Fitting an antibody to a helical face of an EXS domain-containing protein

The surface covered by the antibody was helical and rich in positive charge. Arginines and a lysine lined one stretch of helix, beside a hydrophobic patch of isoleucine and leucine. It belonged to an EXS domain-containing protein from Didymosphaeriaceae, and the sequence used may be a single domain. Nothing here was measured experimentally; all structures and binding effects were computational predictions.

Target sequence: MPLFAPLTLYTAHILRLRNLIHRCIKALNRARPAFLALLTSCPADPSPAQLHPFLNYVEIRFAIGLNIREYWAWRAVLAVVRRWGDTAWWVAGLLWAAVGCWVLGRGV

Starting antibody Fv: VH: QVQLQHSGGGLEQPGGSLRISCAASGFTISDSWMSWVRQAPGKGLQWVSTIYVGYGIIHYADSVRGRFTVSRDTSKNMVYLQMNSLRVEDTALYYCVKEEGYDAFWGQGTLVTVSS VL: DIQMTQSPATLSVSPGETVTLSCRASQSVEDEVAWYRHKAGQAPMILVSGASNRASGAPARFSGSGYGTEFTLTITSLQSEDFAVYYCLQDFLPPKTFGQGTKVEVK

Antibody residues are marked HC (heavy chain) or LC (light chain), and unmarked residues belong to the target. Numbering runs sequentially along each chain.

At the start, HC W33, Y52, Y55 and I57 covered the hydrophobic patch around target I25, I64 and I68. Acidic side chains met the positive charges: HC D31 and HC E100 paired with R32, LC E30 with R23, LC E32 with K26 and R30, and LC D91 with K26. This design served as the current lead.

The first variant combined HC Y to F at position 52 with LC L to Y at position 93, and was about level by the score. HC F52 kept I25 and reached L28, while LC Y93 added R23 to the contact with N19. The loss of a backbone hydrogen bond between HC E99 and N29 may have offset these gains. Neither edit was kept.

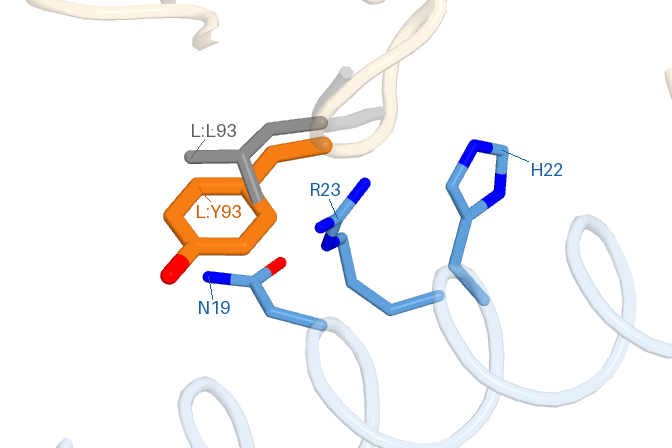
LC L to Y at position 93 is shown with the old side chain gray, the new one orange, and target N19, H22 and R23 blue. Here and below, any dashes link polar atoms that lie close in one sampled model; only those that persist from model to model count as bonds in the text.

HC Y to F at position 55, with LC L to V at position 93, was predicted to strengthen binding. The tyrosine had rested on I64 and I68, whereas phenylalanine also reached I25, L28 and R61. Without a polar hydroxyl, the ring plausibly settled further into the hydrophobic patch. LC V93 still touched N19, and its share of the gain was not isolated. This variant became the current lead.

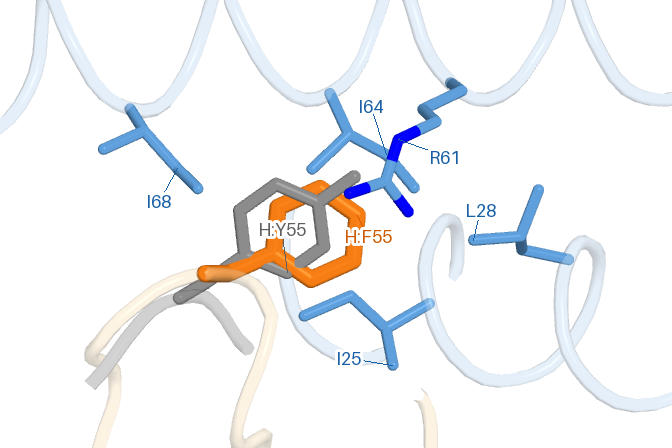
HC Y to F at position 55 is shown among target I25, L28, R61, I64 and I68.

Pairing HC F to Y at position 55 with HC Y to N at position 102 gave a variant inferior by the score. The restored tyrosine retreated to I64 and I68, and the small HC N102 only grazed R30, where a ring had lain against it. Either loss could have mattered.

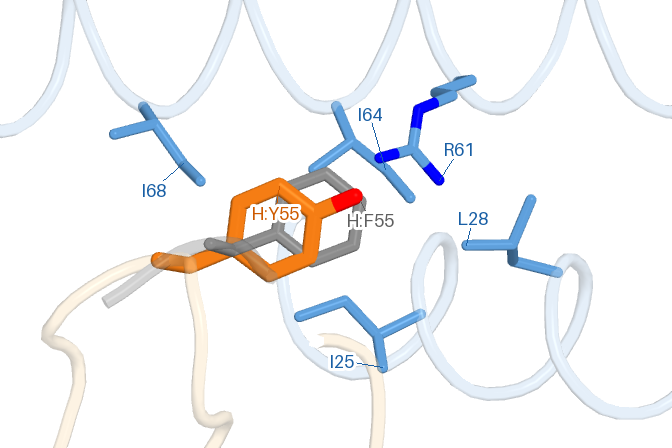
HC F to Y at position 55 appears with target I25, L28, R61, I64 and I68.

HC Y to R at position 52 and LC E to H at position 30 were together predicted to weaken binding greatly. HC Y52 had hydrogen-bonded to H22 and leaned on I25, while LC E30 lay at the edge of R23. The variant could not be placed reliably, so its contacts were unknown. Adding a positive charge and removing a negative one probably suited this basic surface poorly.

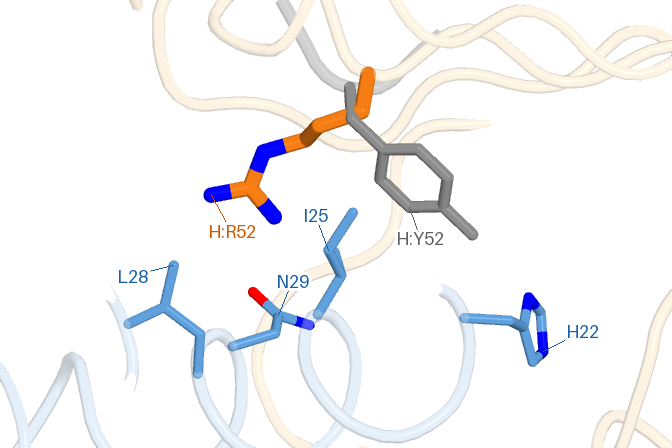
HC Y to R at position 52 is drawn near target H22, I25, L28 and N29.

A variant with HC E to D at position 100 and LC P to G at position 94 was inferior by the score. Either acid at HC position 100 merely brushed N29. LC P94 had fitted against R18 and H22, with a backbone hydrogen bond to R18, but glycine only skimmed N19. Lost packing and a looser loop were likely costs.

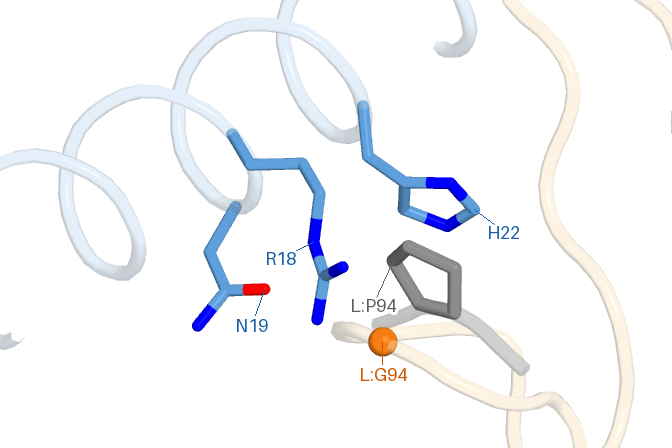
LC P to G at position 94 is shown beside target R18, N19 and H22.

Combining LC D to R at position 91 with LC P to G at position 94 was predicted to weaken binding sharply. LC D91 had formed a salt bridge with K26 and hydrogen-bonded to H22. No dependable model of the new complex emerged, but arginine would be expected to repel K26, compounding the loss of the proline.

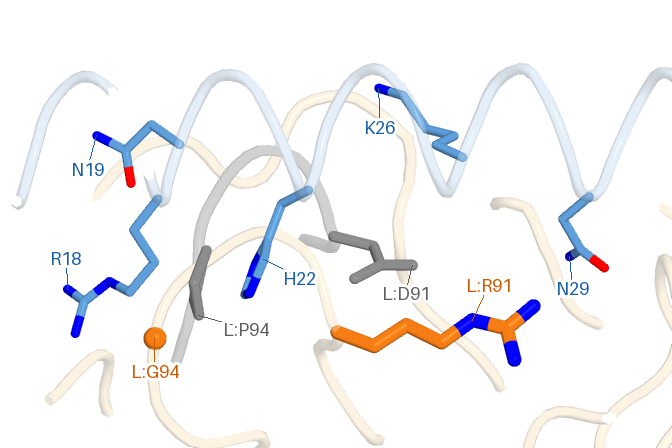
LC D to R at position 91 and LC P to G at position 94 appear with target R18, N19, H22, K26 and N29.

Next came HC I to T at position 57 with LC V to K at position 93, a pair inferior by the score. The smaller, more polar threonine gave up most of the isoleucine's contact with I68. LC K93 still met N19, but brought positive charge toward an already basic helix.

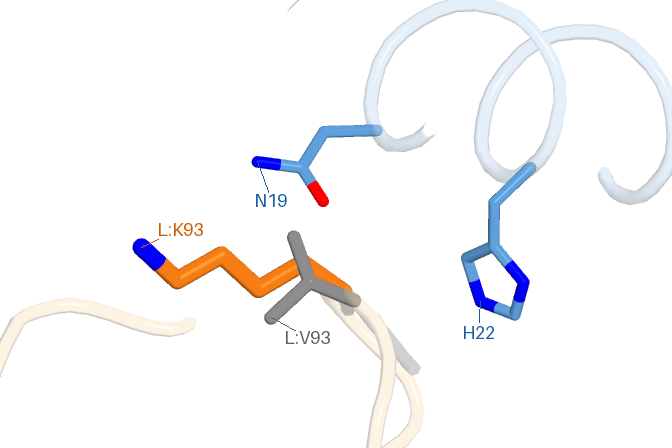
LC V to K at position 93 is drawn with target N19 and H22.

Binding was predicted to weaken with HC I to S at position 57 and HC E to Q at position 100. Serine lost hold of I68, again suggesting a need for hydrophobic bulk there. HC Q100 stayed marginal to N29, although removing the acid may have reduced longer-range attraction.

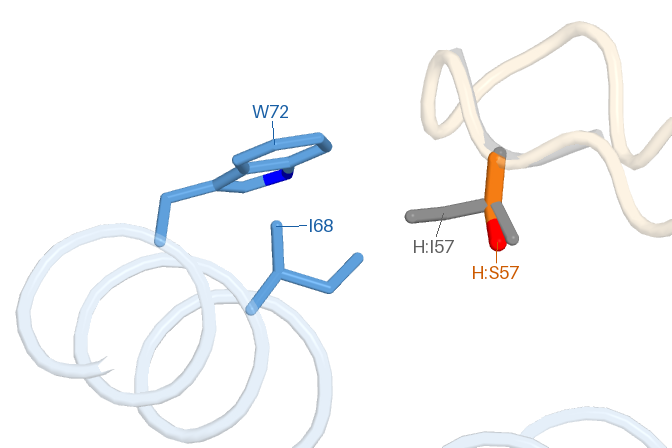
HC I to S at position 57 is shown near target I68 and W72.

HC W to I at position 33, together with LC P to E at position 95, was superior by the score. Isoleucine retained I25 and N29 but gave up the tryptophan's contacts with L28 and R32. LC P95 had made no lasting contact, whereas glutamate formed a salt bridge with R18. That pairing was a plausible source of the gain, though backbone hydrogen bonds also shifted and neither edit was tested alone. Both were carried into the current lead.

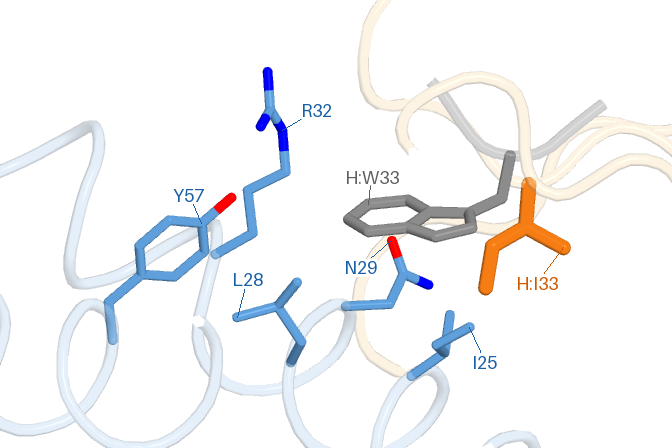
HC W to I at position 33 appears among target I25, L28, N29 and R32.

The edits HC G to D at position 101 and LC E to Q at position 32 were predicted to weaken binding. The glycine's backbone had hydrogen-bonded to that of N29, while aspartate only brushed N29 and R30. Neutral LC Q32 lost the salt bridge to R30, and the bridge from LC E30 to R23 also disappeared.

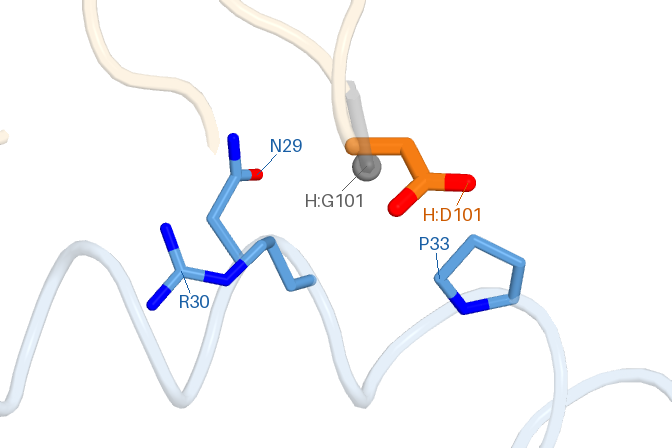
HC G to D at position 101 is shown with target N29, R30 and P33.

HC Y to F at position 102, with LC E to R at position 30, left predicted binding about unchanged. Phenylalanine lay against R30 as tyrosine had, suggesting that the hydroxyl was dispensable. LC R30 replaced a salt bridge to R23 with a like-charge encounter, perhaps balanced by new contacts from HC E100 to R32 and P33. The current lead stood.

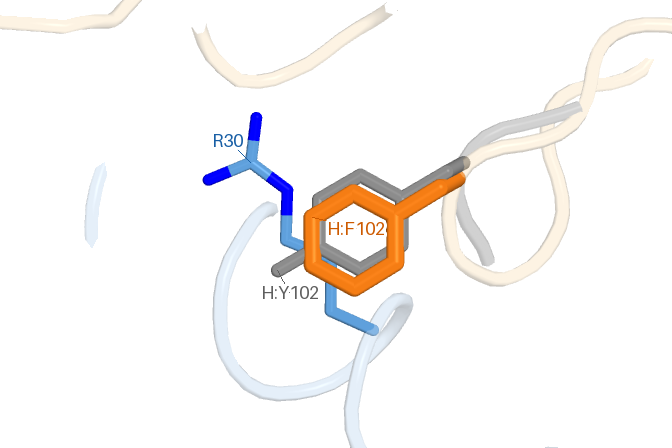
HC Y to F at position 102 is drawn beside target R30.

The variant carrying HC E to R at position 99 and LC G to I at position 50 was inferior by the score. Arginine kept the backbone hydrogen bond to N29 but lost the salt bridge to K26. LC I50 pressed against R30, which glycine had hardly reached, and LC E32 switched its salt bridge from R30 to K26. The added packing apparently did not repay the disturbed charge pairs.

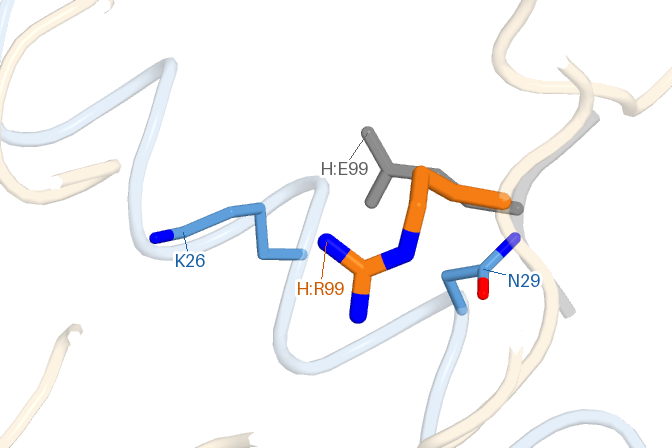
HC E to R at position 99 appears with target K26 and N29.

With HC D to N at position 31 and LC K to Y at position 96, the design was comparable by the score and was not adopted. LC Y96 removed a positive charge near K26, hydrogen-bonded to that lysine and touched H22. In exchange, HC N31 met R32 without a salt bridge, and LC D91 lost a hydrogen bond to H22.

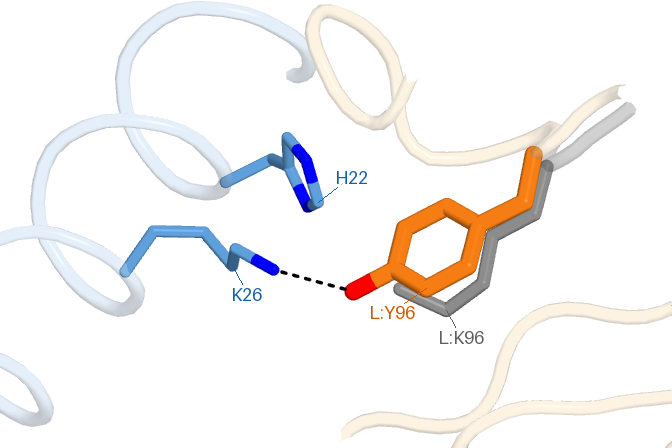
LC K to Y at position 96 is shown near target H22 and K26.

HC I to V at position 33 plus HC Y to R at position 52 was predicted to weaken binding. The shorter valine lost N29 and scarcely reached I25. Arginine preserved the tyrosine's contacts with H22 and I25 but added positive charge, and the salt bridge from HC E99 to K26 gave way to one from LC E32.

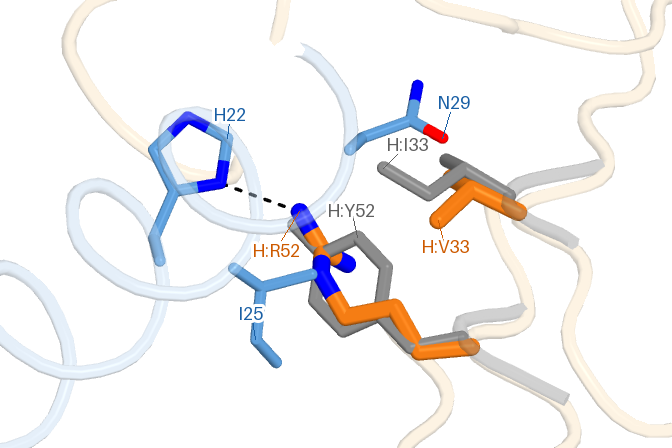
HC Y to R at position 52 and HC I to V at position 33 appear with target H22, I25 and N29.

HC F to W at position 55, joined by LC D to Y at position 91, was far inferior by the score. Tryptophan covered the same residues as phenylalanine. LC Y91 still touched K26 and kept the backbone hydrogen bond to H22, but lost the salt bridge and the side-chain hydrogen bond. The missing carboxylate seemed the likelier cause, although a cost from the larger ring at HC position 55 remained possible.

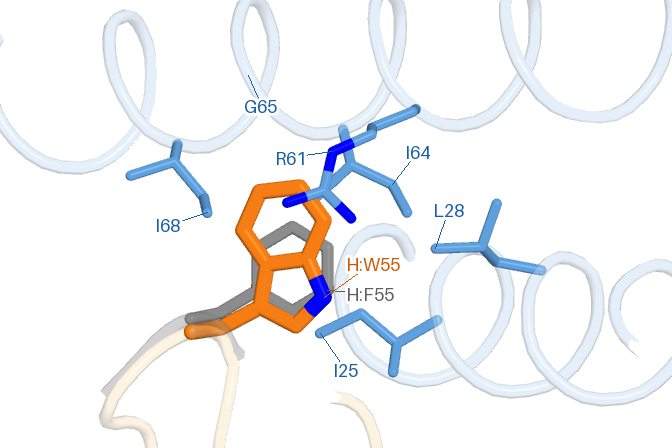
HC F to W at position 55 is drawn among target I25, L28, R61, I64 and I68.

Introducing HC Y to W at position 52 and LC F to Y at position 92 was predicted to weaken binding. Tryptophan lay against H22 and I25 without the tyrosine's hydrogen bond to H22. Since LC Y92 kept its contact with R23, that bond was the clearest loss.

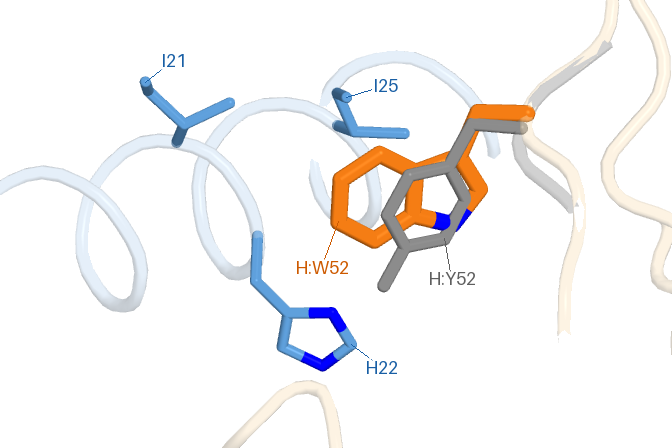
HC Y to W at position 52 is shown beside target I21, H22 and I25.

HC D to S at position 31 and HC Y to L at position 52 produced a variant inferior by the score. Serine forfeited the salt bridge to R32, and leucine kept I25 but could not hydrogen-bond to H22. Each edit thus removed a polar contact.

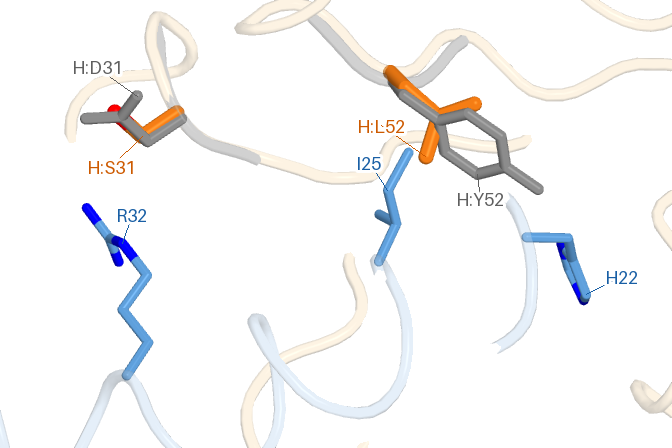
HC Y to L at position 52 and HC D to S at position 31 are drawn with target H22, I25 and R32.

HC Y to N at position 102, with LC P to Y at position 94, was predicted to weaken binding severely. Asparagine again surrendered most of the contact with R30. LC Y94 kept R18 and H22 but lost N19, and neighbouring LC E95 lost its salt bridge to R18. The proline may have held the loop in shape for that pairing.

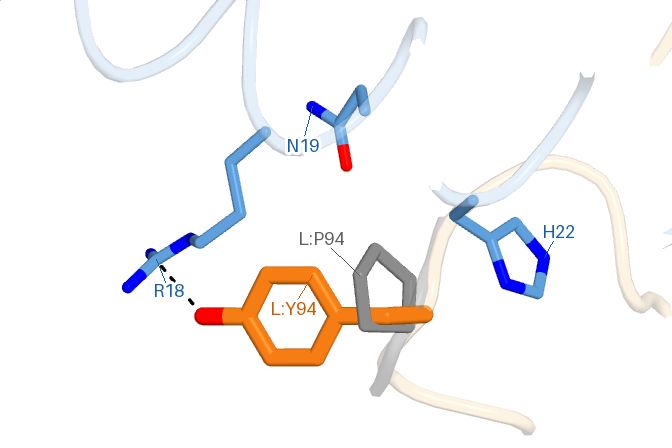
LC P to Y at position 94 appears with target R18, N19 and H22.

The best design overall was the ninth variant, carrying HC I33, HC F55, LC V93 and LC E95. It was far superior to the start by the score, and its interface was predicted with moderate confidence.

Final sequence: VH: QVQLQHSGGGLEQPGGSLRISCAASGFTISDSIMSWVRQAPGKGLQWVSTIYVGFGIIHYADSVRGRFTVSRDTSKNMVYLQMNSLRVEDTALYYCVKEEGYDAFWGQGTLVTVSS VL: DIQMTQSPATLSVSPGETVTLSCRASQSVEDEVAWYRHKAGQAPMILVSGASNRASGAPARFSGSGYGTEFTLTITSLQSEDFAVYYCLQDFVPEKTFGQGTKVEVK

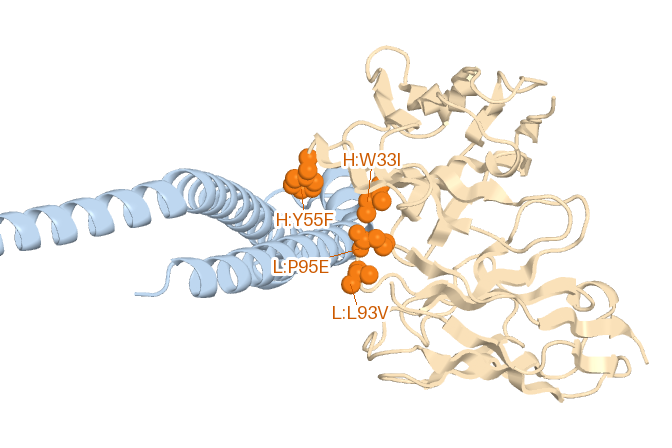
The whole final complex is shown with the target pale blue, the antibody pale orange, and side chains that differ from the start as orange spheres.

The predictions favored acids along the basic helix: LC D91 and HC E99 at K26, LC E95 at R18, LC E32 at R30, and HC D31 at R32. On the hydrophobic patch they favored phenylalanine at HC position 55, isoleucines at HC positions 33 and 57, and HC Y52, which both covered I25 and hydrogen-bonded to H22. They also favored an aromatic ring at HC position 102 against R30, with LC P94 and HC G101 retained in the loops.

Because edits came in pairs, these preferences remained inferences, and the acids at LC position 30 and HC position 31 could be replaced without net cost when other contacts were gained. The edits to avoid, by these predictions, were those that trimmed the HC isoleucines, put arginine at HC position 52 or 99, replaced LC P94 or, above all, removed the acid at LC position 91.